Design review of a minibinder against pyridoxamine 5'-phosphate oxidase

This site on pyridoxamine 5'-phosphate oxidase from Campylobacterales asked one small protein to match two kinds of chemistry: a largely hydrophobic patch of proline, tyrosine and leucine, and a polar stretch rich in lysine and arginine. All structures and changes in binding described here were predicted by computation, and none was checked by experiment.

Target sequence: MMDLKEIAQFLDDNAPAFLATLGTCGNPRVRPIQSPLLVGDKIYFCTANTKGLFKHIKNYNDIEFCSCAKDGTFLRLRANAVFEPNLEVKKMMFKKYPYLVNLYETPQNPKFEVFYLDHLSARMQFMNGEFKLFKA

Starting binder, 71 residues: GELTEDEIALLESVAKIWGMDFQYLLERGARDPRFLRRILARFLAAMRRIFGPVKDDLDNDEEYERLRRRR

A model of the two together, with the target as the first chain:
């Protein structure tokens, strides 16, 4: 059994994760993402509403991530991404990722978005064949 | 000379994201202002492109489809 803190820690230790979305063209699309933030019982990420992934998620919010450690252990996450107008989480993002000041200037930037992972399920796979599961 | 708190935090991000030795970045950045300026400028330019507010073509479905069909 795995808990949410373990998931968040793995994402922190093995950034970037690679986020898969359904493109508006109907094809799978993938890109790196590296802003995990655990707040309460939710894992958040940040992005800009000018990125294609924002459009993809607004159209179809079922997503998957993969993150891999150097030893071959990998974590696969499946969730529904939910954008949230949450200034306090945005401020916490800026505190955790100081480079965001240089990218967005302030947490109130109208292009700056945070989303959390709803209905999260996860599988961590080890090279010895063992695995751990999580389901929200 | 002396690194600011903001510069130290950015160099820590460089070390983590680009897989570089943090102590080396601190020592080199403190003694070589041109190195410091260049490494931070390059890092922030990359971060802006990938994660910043600038629209990018990486997830542009129309451009992706056009390039796929040009064979």
């Amino acid at each position: 059994m795995m808990d949410l803190k373990e998931i968040a820690q793995f994402l922190d230790d093995n950034a970037p994760a690679f986020l898969a979305t359904l493109g508006t063209c109907g094809n799978p699309r993938v890109r790196p993402i590296q802003s995990p933030l655990l707040v309460g019982d939710k894992i958040y990420f940040c992005t800009a509403n000018t990125k294609g992934l924002f459009k993809h998620i607004k159209n179809y919010n079922d997503i998957e991530f993969c993150s891999c450690a150097k030893d071959g252990t990998f974590l696969r996450l499946r969730a529904n991404a939910v954008f949230e107008p949450n200034l306090e989480v945005k401020k916490m993002m800026f505190k955790k990722y100081p480079y965001l000041v240089n990218l967005y200037e302030t947490p109130q930037n109208p292009k700056f978005e945070v989303f959390y992972l709803d209905h999260l399920s996860a599988r961590m796979q080890f090279m010895n064949g063992e695995f751990k599961l999580f389901k929200a | 000379g002396e690194l600011t708190e903001d510069e130290i935090a950015l160099l820590e991000s460089v070390a983590k994201i680009w897989g570089m030795d943090f102590q080396y970045l601190l020592e080199r950045g403190a003694r070589d202002p041109r190195f410091l300026r260049r490494i931070l400028a390059r890092f922030l330019a990359a971060m802006r492109r990938i994660f910043g507010p600038v629209k990018d073509d990486l997830d542009n479905d129309e451009e992706y489809e056009r390039l796929r069909r040009r064979r």

At the start, the binder's first and third helices covered target Pro98, Tyr99 and Leu103. The loop after the third helix ran past target Thr50 and Lys51, and the fourth helix met target Thr24, Asn27 and Arg29. Each step modified the current lead and was judged against it.

Step 1. Introducing Val54Gly and Leu58Gln gave a predicted improvement in binding. In the binder's loop, Gly54 kept the backbone hydrogen bond to target Lys51 and added one to Thr50, perhaps through glycine's greater flexibility. Binder Gln58 retained the backbone bond to target Arg29, and binder Lys16 gained a salt bridge to target Asp12. Neither change could be credited alone, and both were carried forward.

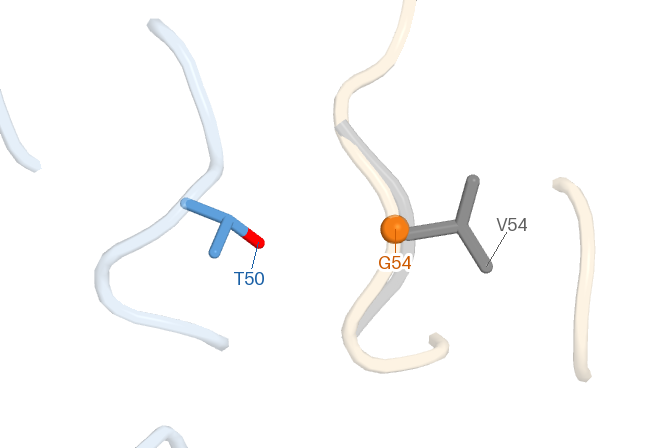
Val54Gly beside target Thr50, with the old side chain in gray, the new residue in orange and the target in blue. The close-ups each come from a single predicted structure, whose polar contacts are dashed; the description keeps to bonds found in a majority of the models.

Step 2. When Phe51His and Pro53Phe were made, the binder was predicted to bind worse. At the end of the third helix, His51 traded packing on target Gln34 for contacts with Tyr99, Leu103 and Tyr104. In the loop, Phe53 lacked proline's backbone bond to target Thr50 and its contact with Lys111, while binder Gly52 lost its bond to target Lys51. The loop may have been distorted, and the pair was dropped.

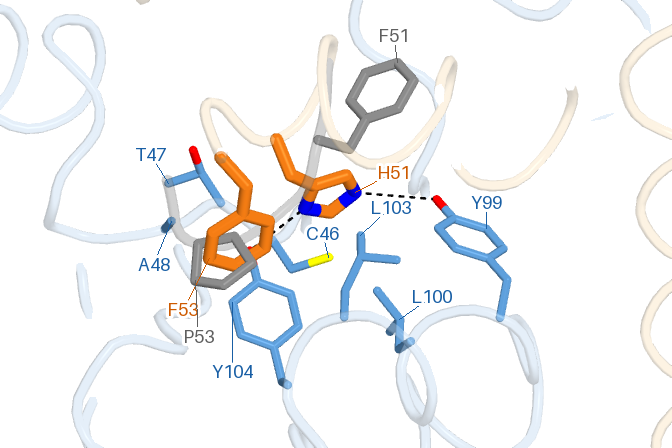
Phe51His and Pro53Phe among target residues including Tyr99, Leu103 and Tyr104.

Step 3. With Phe43Leu and Arg68Ser, modelled binding weakened. Phe43 in the third helix had rested against target Tyr99, whereas leucine found no lasting partner. Position 68 in the fourth helix only grazed target Asn27 either way, so lost aromatic packing seemed the likelier cause. Neither change was kept.

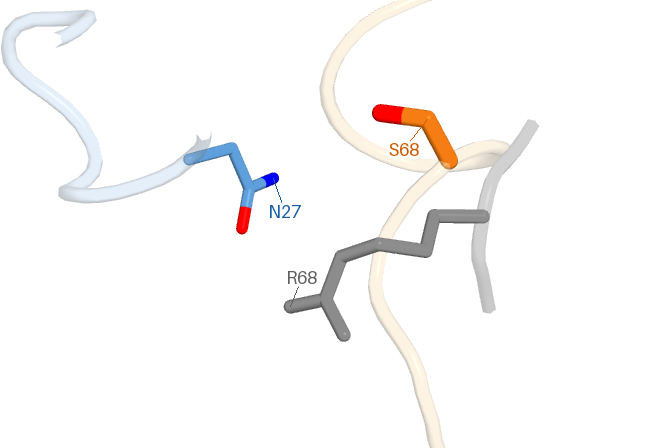
Arg68Ser near target Asn27.

Step 4. Asp59Thr improved predicted affinity for the target. This loop residue gave up a salt bridge to target Arg31 and contacts with Gly52, Leu53 and His56, instead lying against target Lys51 and bonding through its backbone to target Lys55. Binder Gly52 gained a backbone bond to target Tyr104, and binder Gln58 settled against target Arg29 and Val30. A better seated loop apparently outweighed the lost charge pair, and Thr59 joined the current lead.

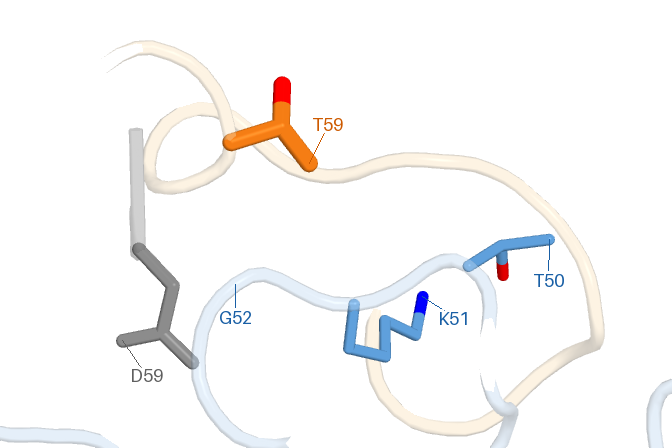
Asp59Thr by target Thr50, Lys51 and Gly52, with the old binder laid onto the new pose.

Step 5. With Phe51Ser and Gly54Glu in place, computed binding rose. Ser51 shed the ring's contact with target Gln34 but kept the backbone bond to Tyr104, while Glu54 held target Lys51 and released Thr50. Binder Ile50 now reached target Pro32, and binder Pro53 reached target Leu103. The smaller serine may have let its neighbours approach, although its effect was not isolated. Both changes were adopted.

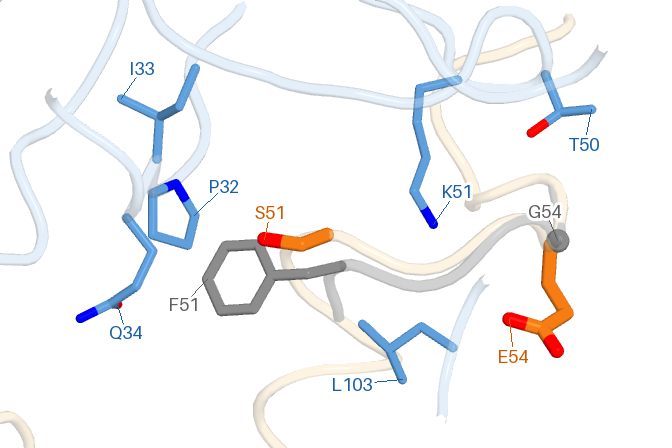
Phe51Ser and Gly54Glu with target Pro32, Ile33, Gln34, Thr50, Lys51 and Leu103.

Step 6. Introducing Thr4Ser and Ser13Gln produced no real shift in predicted binding. Position 4, in the opening loop, had no stable target contact in either form. In the first helix, Gln13 leaned on target Pro98 and Tyr99, which serine had only brushed, and bonded to the backbone of Lys96. These added contacts brought no evident benefit, and the current lead stood.

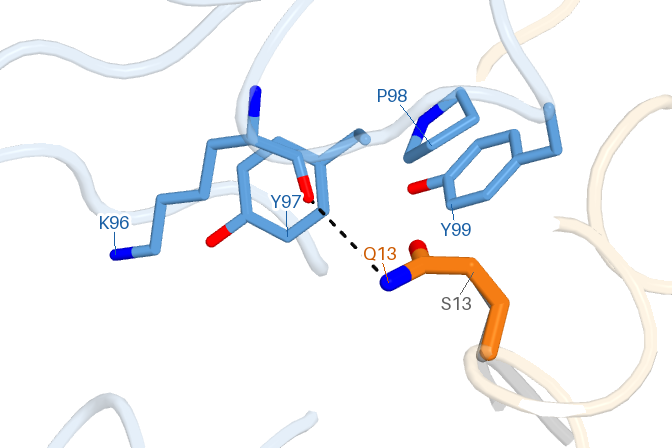
Ser13Gln beside target Lys96, Tyr97, Pro98 and Tyr99.

Step 7. Once Leu44Tyr and Ser51Thr were made, the binder was expected to bind worse. In the third helix, Tyr44 kept leucine's contact with target Asn102 and added Tyr99, while Thr51 preserved the backbone bond to target Tyr104. The contacts did not explain the decline, and the pair was set aside.

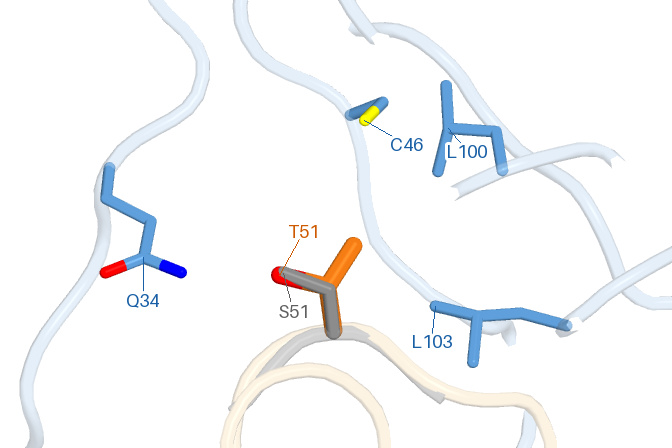
Ser51Thr with target Gln34, Cys46, Leu100 and Leu103.

Step 8. With Gly52Met and Pro53Tyr, predicted binding weakened sharply. The original loop pair had made backbone bonds to target Thr50, Lys51 and Tyr104, with the proline nestled against Leu103, Tyr104 and Lys111. The variant could not be placed reliably, so its contacts were unknown. Glycine and proline plausibly set a turn that the bulkier pair could not reproduce, and both stayed.

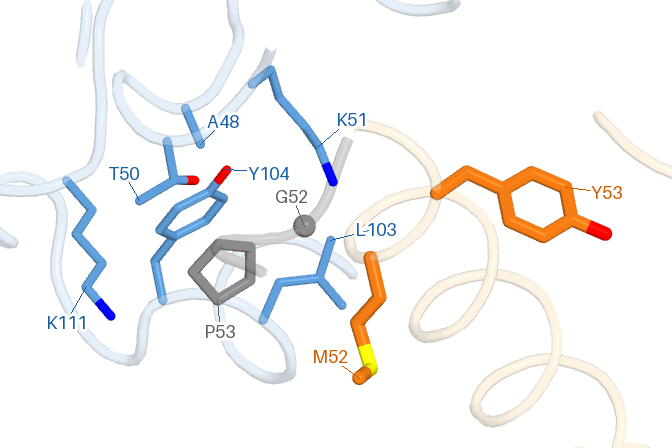
Gly52Met and Pro53Tyr laid onto the earlier design's pose, near target residues including Thr50, Lys51 and Tyr104.

Step 9. Asp57Asn left computed affinity about as it was. Both versions of this loop residue made only glancing contact with target Arg29, suggesting that the negative charge contributed little there. The change was not taken up.

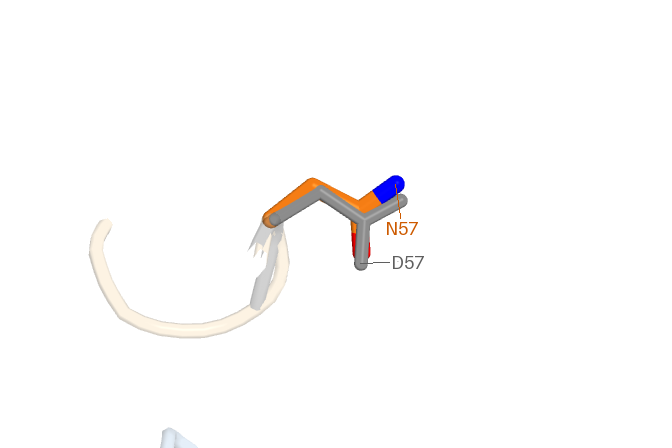
Asp57Asn, with no target residue close enough to be drawn.

Step 10. With Phe43Tyr and Tyr64Gly in place, modelled binding fell steeply. Tyr43 still met target Tyr99, but Gly64 in the fourth helix had no ring to lay against target Arg29, and binder Gln58 also lost its packing on that arginine. Uncovering the arginine, and perhaps loosening the helix with glycine, seemed the likelier causes, though the added hydroxyl could not be excluded. Both changes were discarded.

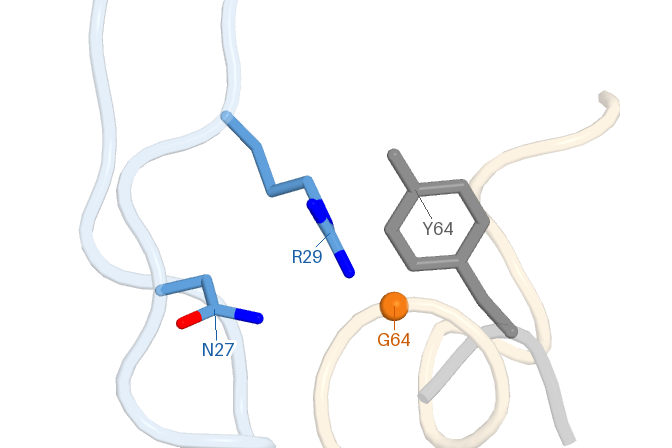
Tyr64Gly beside target Asn27 and Arg29.

Step 11. Introducing Gln58Phe brought a decline in predicted binding. In the current lead, this loop glutamine lay along target Arg29 and Arg31, hydrogen bonding to Arg31 and the Val30 backbone. Phenylalanine held none of these contacts, and binder Tyr64 slipped off target Arg29. A nonpolar ring appeared ill suited to this polar strand, so Gln58 remained.

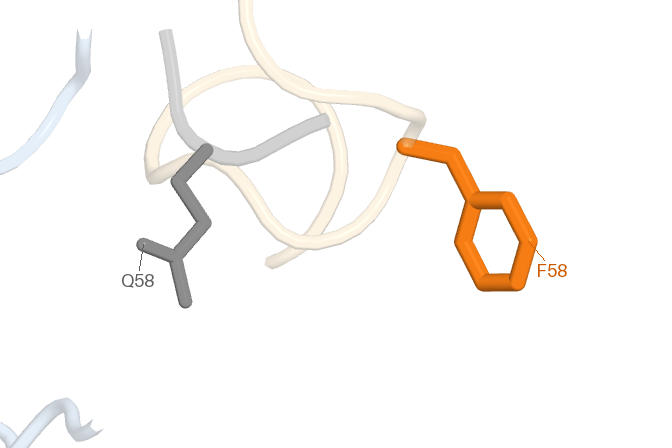
Gln58Phe, with the old binder laid onto the new pose and no target residue near enough to draw.

Step 12. When Leu10Asp and Glu54Gln were made, the binder was computed to bind worse. In the first helix, Asp10 kept leucine's contact with target Tyr99, bonded to its backbone and touched Pro98. Gln54 retained the backbone bond to target Lys51, but binder Ile17 left target Tyr99. Placing a charge on the hydrophobic patch, or removing one near the lysine, could each have been costly. Neither change went forward.

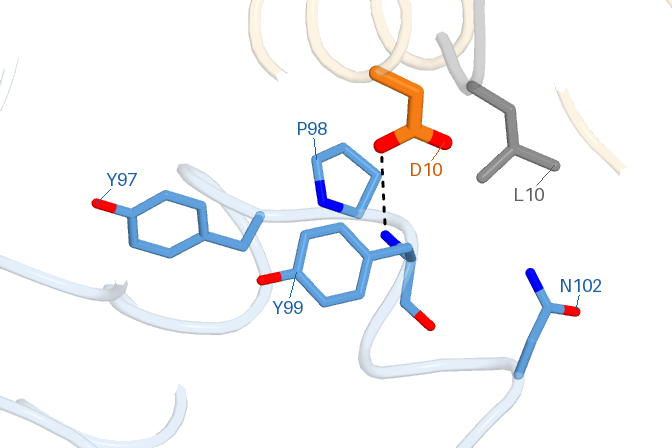
Leu10Asp with target Tyr97, Pro98, Tyr99 and Asn102.

Step 13. With Ser13Ala and Pro53Thr in place, expected binding fell. Binder position 13 stayed marginal to the interface. Thr53 preserved most of proline's contacts but lost target Leu103, and binder Arg48 and Gly52 lost their bonds to target Asn102 and Tyr104, respectively. Proline's rigidity may have organized this segment, and the current lead was retained.

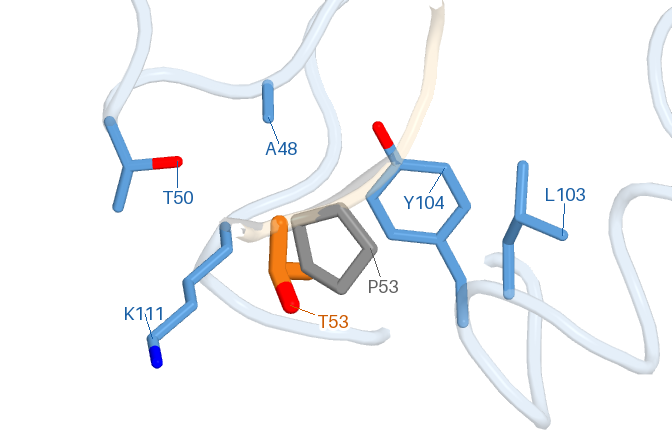
Pro53Thr among target Ala48, Thr50, Leu103, Tyr104 and Lys111.

Step 14. Leu44Gln and Asp61Asn greatly weakened predicted affinity. Gln44 touched target Asn102 as leucine had. In the fourth helix, Asp61 had formed a salt bridge with target Arg29 and hydrogen bonds to Thr24 and His56, whereas the neutral asparagine merely skimmed Arg29. Loss of that network probably dominated, and the pair was rejected.

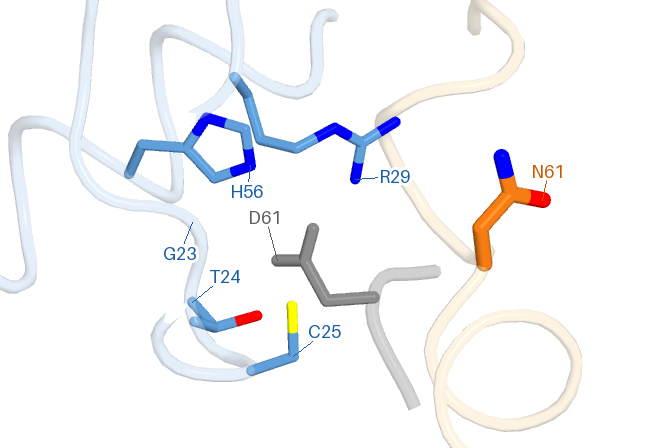
Asp61Asn with target Gly23, Thr24, Cys25, Arg29 and His56.

Step 15. With Arg48His in place, computed binding dropped. Histidine maintained this third-helix position's contact with target Leu103 but lost the hydrogen bond to the Asn102 backbone, presumably for lack of reach. New packing elsewhere did not compensate, so Arg48 stayed.

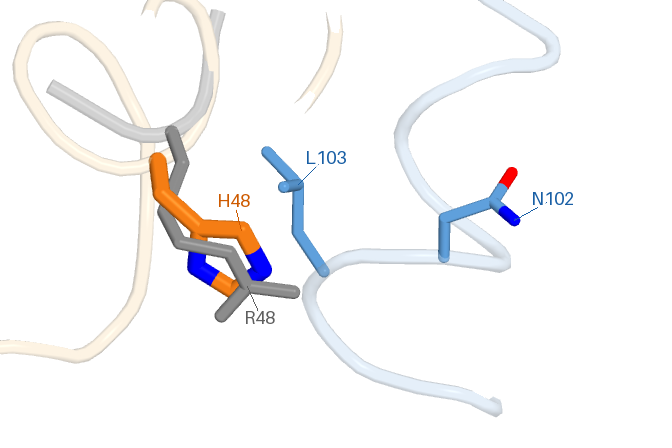
Arg48His beside target Asn102 and Leu103.

Step 16. Introducing Gly52Val caused a large decline in predicted binding. The loop glycine had bonded through its backbone to target Lys51 and Tyr104, and no trustworthy pose emerged with valine. This lone change suggested that the turn needed glycine's small size or its access to unusual backbone angles. Gly52 was kept.

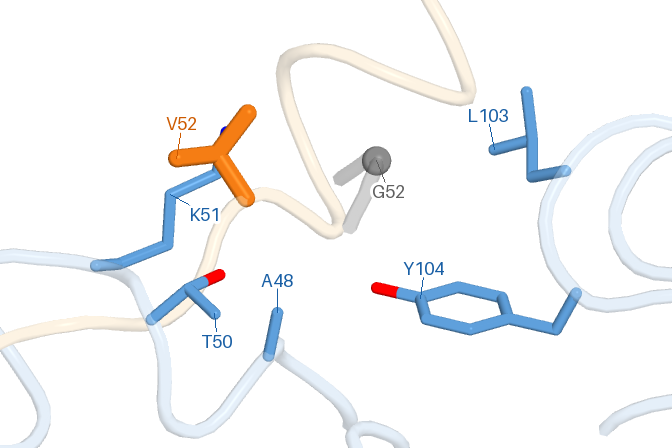
Gly52Val laid onto the earlier design's pose, near target Ala48, Thr50, Lys51, Leu103 and Tyr104.

The best design was the one reached in step 5, differing from the start by Phe51Ser, Val54Glu, Leu58Gln and Asp59Thr. It was predicted to bind far better than the starting binder, with a confidently modelled interface.

Final sequence: GELTEDEIALLESVAKIWGMDFQYLLERGARDPRFLRRILARFLAAMRRISGPEKDDQTNDEEYERLRRRR

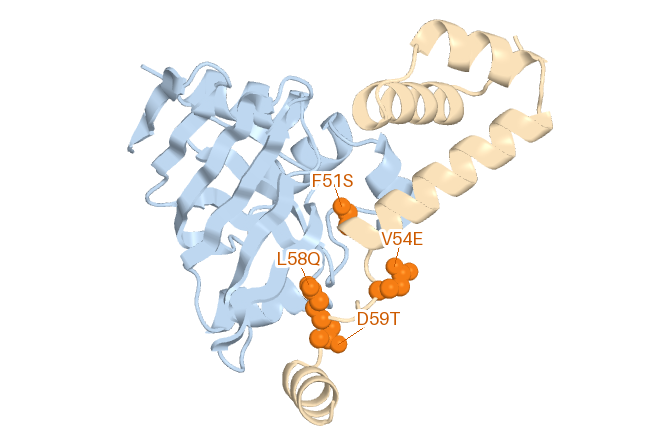
The final complex, with the target in pale blue, the binder in pale orange and side chains that differ from the start as orange spheres.

On the polar side of this target, the predictions favored a carboxylate at binder position 61, an aromatic ring at 64 and glutamine at 58, all gathered around target Arg29, with threonine preferred to aspartate at 59. In the middle, they favored binder Gly52 and Pro53, presenting backbone to target Thr50, Lys51 and Tyr104, flanked by binder Ser51 and Glu54. At the hydrophobic patch, they favored nonpolar binder residues such as Leu10 and Phe43 against target Tyr99, and a long hydrogen bond donor at 48. Only the preferences at 48, 52, 58 and 59 rested on single changes, and the others were inferred from pairs. The predictions argued against bulk in the glycine-proline turn, a nonpolar ring at 58, neutralizing 61 or stripping the side chain from 64.